Engineer: The target is a response regulatory domain-containing protein from Acetobacteraceae: MNDAAAPDAPPATVLVVEDEALVAMLVADALADAGYRPVCTPDGRTGLAASGPGAEVRAAVVDLRLADGLDGRWVVRDLREERPALPVVVVTGFHPEAPQADLRGLGGPTLRLCKPFHGDDLAGVVAAVLDAPATPETPRRRRTDLLRATA

The starting minibinder is: MSVEEFRELLRRVLRRAREGKVVYLFPAPPPPSSFKLGREEDEELERALRKLKEEYGLSDFTVEFFRVIYEQMKKKGQSRLFLEALRSAIQ

Analyst: All structures and binding effects here are computed, not measured.

Engineer: How would you classify changing binder lysine 21 to tyrosine, valine 23 to glutamate and phenylalanine 26 to serine?

Analyst: Strongly detrimental to predicted affinity. Position 23 trades backbone hydrogen bonds with target Pro38 and Cys40 for a salt bridge to target Arg37. Serine loses the ring's packing against target Ala21, Ala24 and Cys40 through Pro42. These losses probably outweigh the new tyrosine's contacts, and the starting design remains the current lead.

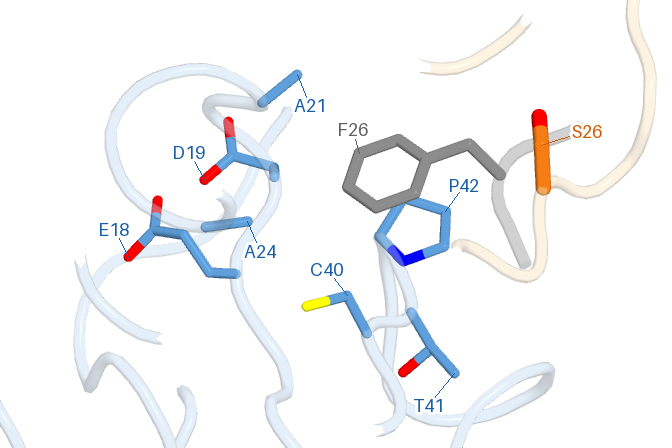
Phenylalanine 26 (gray) to serine (orange), with target residues including Ala24 and Pro42 in blue. In every panel, a dashed line is a polar contact in that particular model; only those that persist from model to model count as bonds in the text.

Engineer: Does changing leucine 9 and phenylalanine 26 to lysine weaken binding?

Analyst: Yes, predicted binding is far weaker. No reliable bound arrangement emerges, so the new contacts are unknown. Both substitutions put charge where hydrophobic side chains meet the target, a plausible cause.

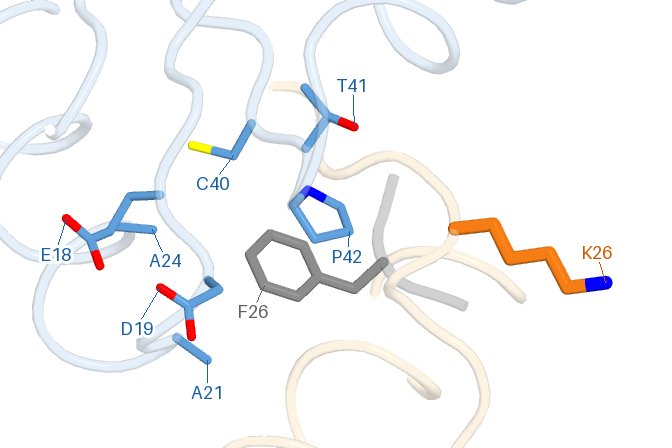
Phenylalanine 26 to lysine, with target Ala24, Cys40 and Pro42.

Engineer: What do phenylalanine 26 to tyrosine and valine 68 to threonine do?

Analyst: They enhance predicted binding, and this candidate becomes the current lead. Tyrosine keeps a ring against target Cys40, Thr41 and Pro42 and adds a hydrogen bond to the target's Glu18 backbone. Position 68 only grazes target Ala21 either way, so tyrosine seems the likelier contributor, though neither is tested alone.

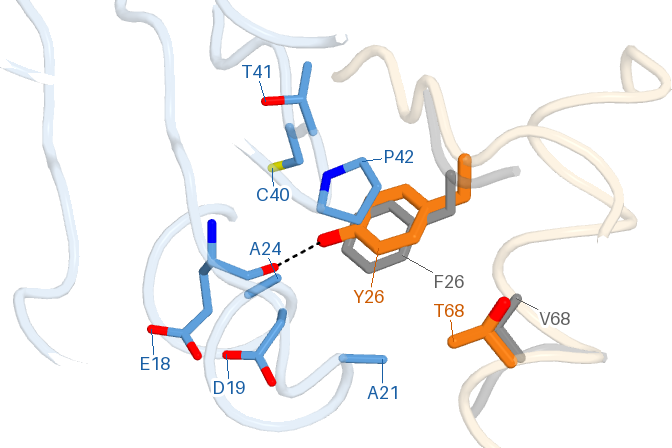
Phenylalanine 26 to tyrosine and valine 68 to threonine, with target Glu18, Ala21 and Pro42.

Engineer: Would isoleucine 69 to proline with glutamine 72 to alanine give me a better binder?

Analyst: No, a much worse one is predicted. Position 69 largely withdraws from target Ala21 and Met25, and alanine loses glutamine's hydrogen bonds to the target backbone at Asp19 and Ala21. Proline may also distort the binder's third helix.

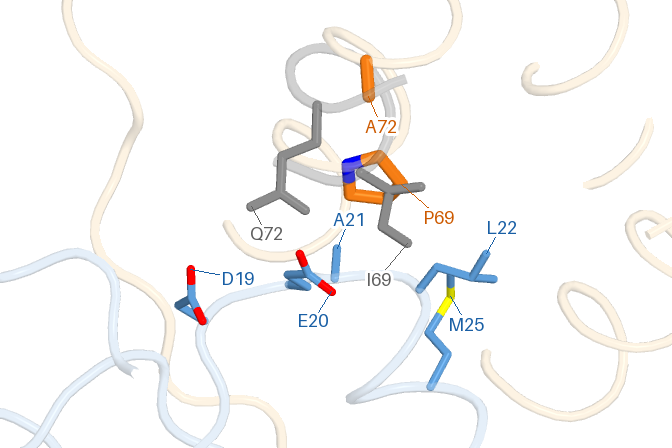
Isoleucine 69 to proline and glutamine 72 to alanine, with target Asp19, Ala21 and Met25.

Engineer: Is valine 22 to isoleucine with phenylalanine 65 to glutamine predicted to be an improvement?

Analyst: No, a large step backward. Isoleucine adds contact with target Ala28 and Ala32, but glutamine gives up the ring's hold on target Ala21 and Met25. That nonpolar patch probably needs a hydrophobic partner.

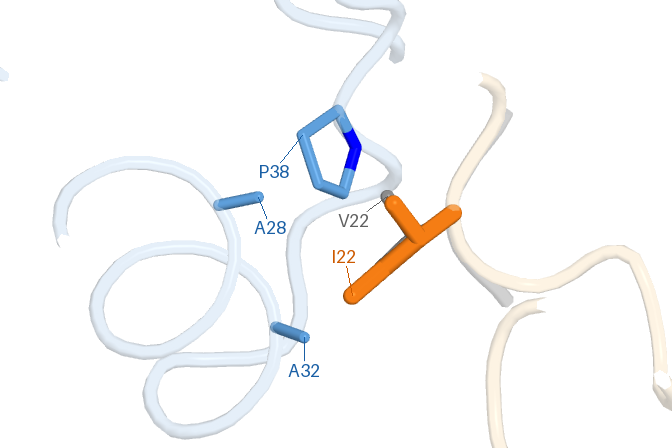
Valine 22 to isoleucine, with target Ala28, Ala32 and Pro38.

Engineer: Does valine 13 to glutamine with glutamine 72 to isoleucine outperform the current lead?

Analyst: No, it is predicted to underperform. Binder Gln13 gains a hydrogen bond to target Asp29, but position 72 exchanges its bonds to the target backbone for packing against target Leu22, possibly a poor trade.

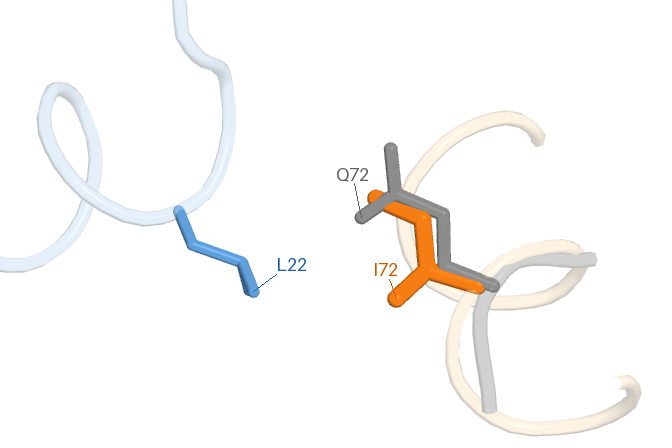
Glutamine 72 to isoleucine beside target Leu22, with the old binder overlaid on the new pose.

Engineer: How do you rate methionine 1 to valine with lysine 76 to glutamate?

Analyst: Detrimental to computed affinity. The binder's first residue loses contact with target Leu22. Position 76 no longer brushes target Glu20, which may repel the new negative charge.

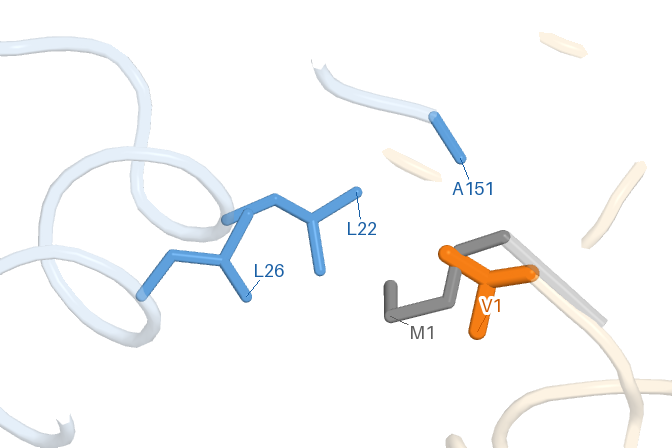
Methionine 1 to valine, with target Leu22 and Leu26.

Engineer: With valine 13 to threonine, valine 23 to alanine and isoleucine 69 to leucine, does the candidate bind less well?

Analyst: No, it is predicted to bind better and becomes the current lead. Leucine reaches target Leu22 while retaining Ala21 and Met25. Threonine still meets target Met25, and alanine preserves the backbone bonds to target Pro38 and Cys40. The added packing may help, but its share is uncertain, and the gain comes despite binder Arg16 losing its salt bridge to target Asp33.

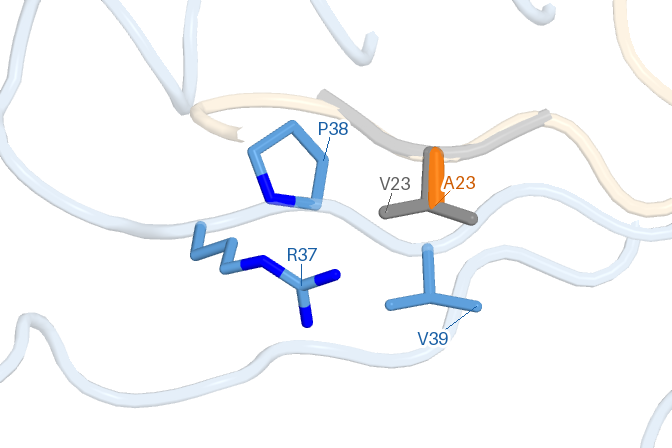
Valine 23 to alanine, with target Arg37, Pro38 and Val39.

Engineer: What happens with lysine 21 to arginine and valine 22 to isoleucine?

Analyst: Predicted binding is essentially unchanged, so neither is kept. Arginine, like lysine, only skims the target. Isoleucine extends the loop's contact from target Pro38 to Ala32 without evident benefit.

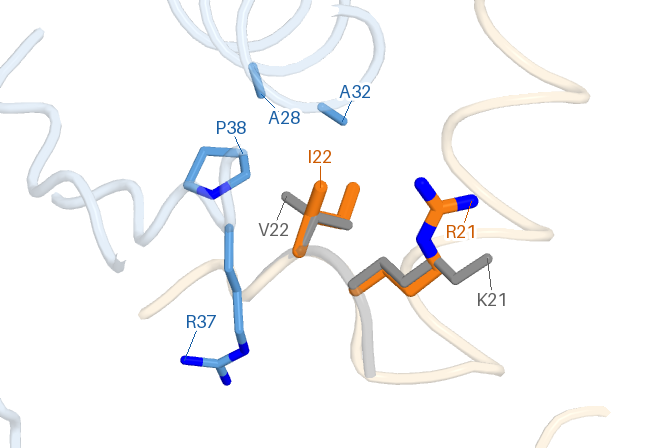
Lysine 21 to arginine and valine 22 to isoleucine, with target Ala32, Arg37 and Pro38.

Engineer: Would ordering leucine 9 to arginine with glutamine 72 to tyrosine get me a better binder?

Analyst: No, a worse one is expected. Arginine keeps contact with target Met25 and Leu26 and forms a salt bridge with Asp29. Tyrosine rests against target Leu22 but loses glutamine's bonds to the target backbone, which may be the greater cost.

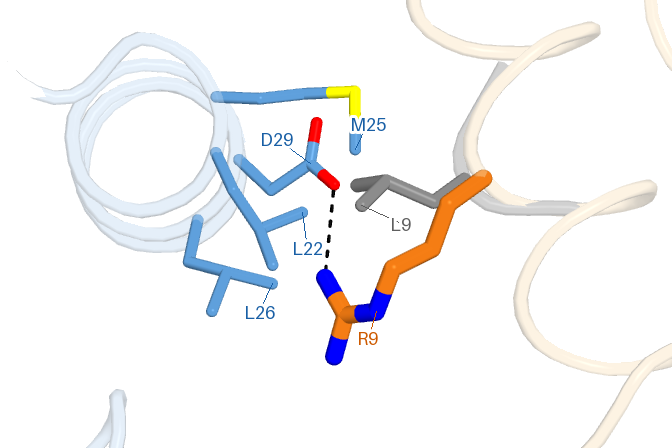
Leucine 9 to arginine, with target Met25, Leu26 and Asp29.

Engineer: Do lysine 21 to arginine, leucine 25 to lysine and glutamate 55 to lysine improve on the current lead?

Analyst: No, the prediction is roughly equal, and the lead stays. Binder Lys25 loses packing against target Val39 but keeps Thr41 and the backbone bond to Cys40, which may explain the tolerance. Position 21 stays peripheral, and 55 makes no lasting contact.

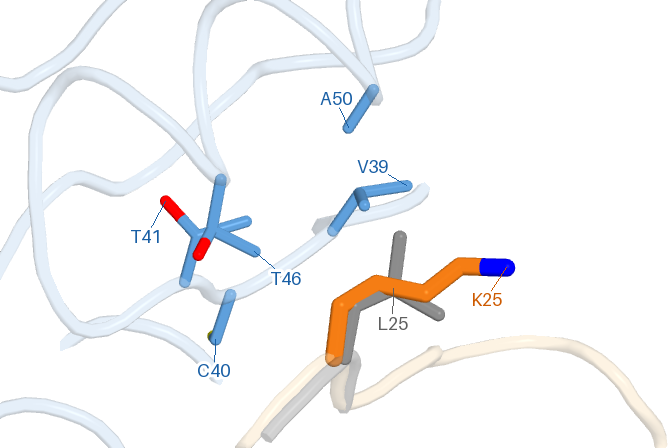
Leucine 25 to lysine, with target Val39, Cys40 and Thr41.

Engineer: Is it fair to say tyrosine 26 to histidine with phenylalanine 66 to isoleucine outperforms the current lead?

Analyst: No, modelled binding is on par, so neither carries forward. Histidine retains only the contact with target Pro42, and position 66 loses a faint touch on target Met25. The contacts don't explain this tolerance, which suggests tyrosine's hydrogen bond is dispensable.

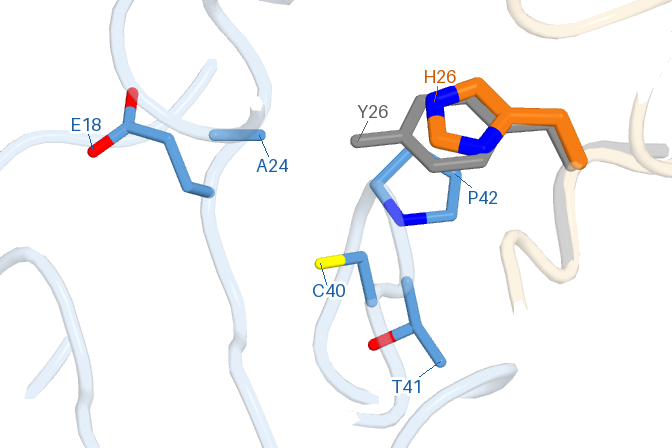
Tyrosine 26 to histidine, with target Glu18, Cys40 and Pro42.

Engineer: Is arginine 16 to leucine with phenylalanine 65 to isoleucine enhancing, neutral or detrimental?

Analyst: Neutral in the predictions, leaving the lead unchanged. Position 16 loses its salt bridge to target Asp29 but still meets Ala32. Isoleucine, unlike glutamine earlier, maintains packing against target Ala21 and Met25. New contacts from binder Arg12, Phe66 and Thr68 may offset the lost bridge.

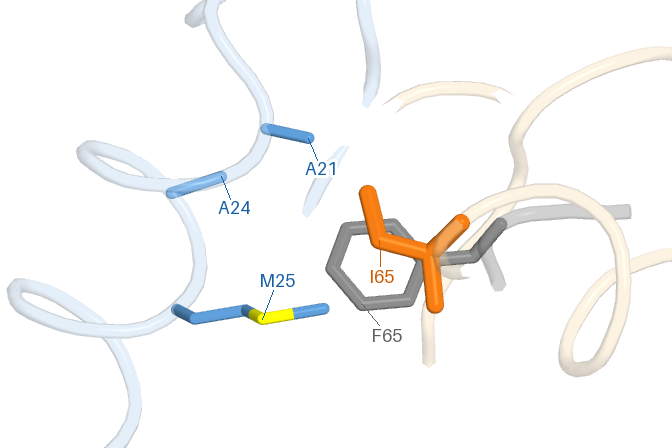
Phenylalanine 65 to isoleucine, with target Ala21, Ala24 and Met25.

Engineer: Does arginine 12 to leucine with glutamine 72 to asparagine bind less well?

Analyst: Yes, far less well by prediction. The salt bridge to target Asp29 disappears, and asparagine, perhaps too short, makes none of glutamine's bonds to the target backbone. The binder also shifts on the target, making the causes harder to separate.

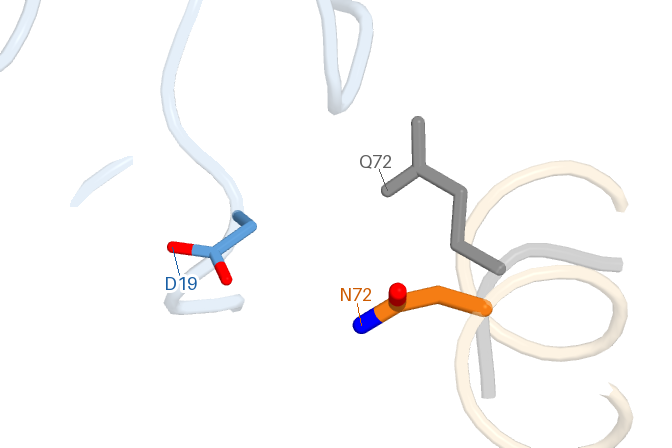
Glutamine 72 to asparagine near target Asp19, with the old binder overlaid on the new pose.

Engineer: What do arginine 12 to proline and lysine 21 to aspartate do to binding?

Analyst: They are predicted to impair it severely. Proline removes the salt bridge to target Asp29 and may disrupt the binder's first helix, while aspartate remains at the fringe. Binder Leu9 also loses target Asp29, and binder Leu69 loses target Met25.

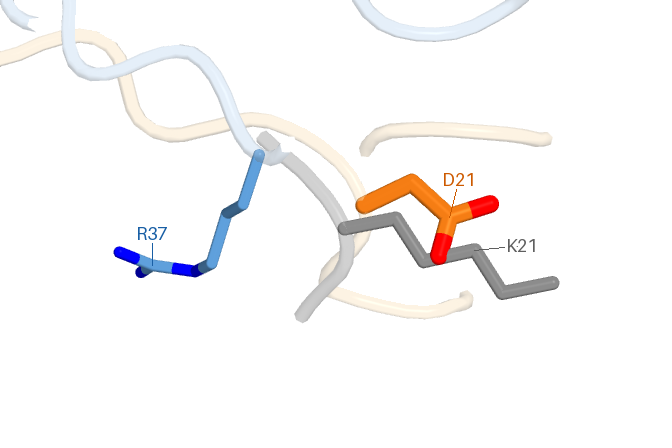
Lysine 21 to aspartate, with target Arg37.

Engineer: Which design is best overall?

Analyst: The one combining valine 13 to threonine, valine 23 to alanine, phenylalanine 26 to tyrosine, valine 68 to threonine and isoleucine 69 to leucine. Its interface is confidently modelled, and its predicted binding is far better than the starting design's: MSVEEFRELLRRTLRRAREGKVAYLYPAPPPPSSFKLGREEDEELERALRKLKEEYGLSDFTVEFFRTLYEQMKKKGQSRLFLEALRSAIQ

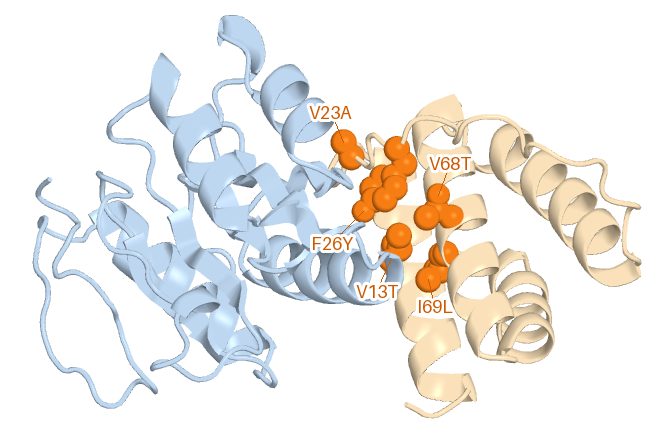
The final complex, with the target pale blue, the binder pale orange and the substituted side chains as orange spheres.

Engineer: What does this target want from a binder?

Analyst: The predictions favor hydrophobic side chains at binder positions 6, 9, 65 and 69, covering target Ala21, Leu22, Met25 and Leu26. They favor backbone pairing from binder positions 23 and 25 to the target strand at Pro38 and Cys40, with a small nonpolar residue at 23 and an aromatic ring at 26.

Among polar contacts, they favor binder Gln72 bonding to the target backbone and binder Arg12 pairing with target Asp29. Every candidate replacing either fares worse, though always alongside another substitution. With the same caution, they argue against proline in the contacting helices, charge at 9 or 23, serine or lysine at 26, and glutamine at 65.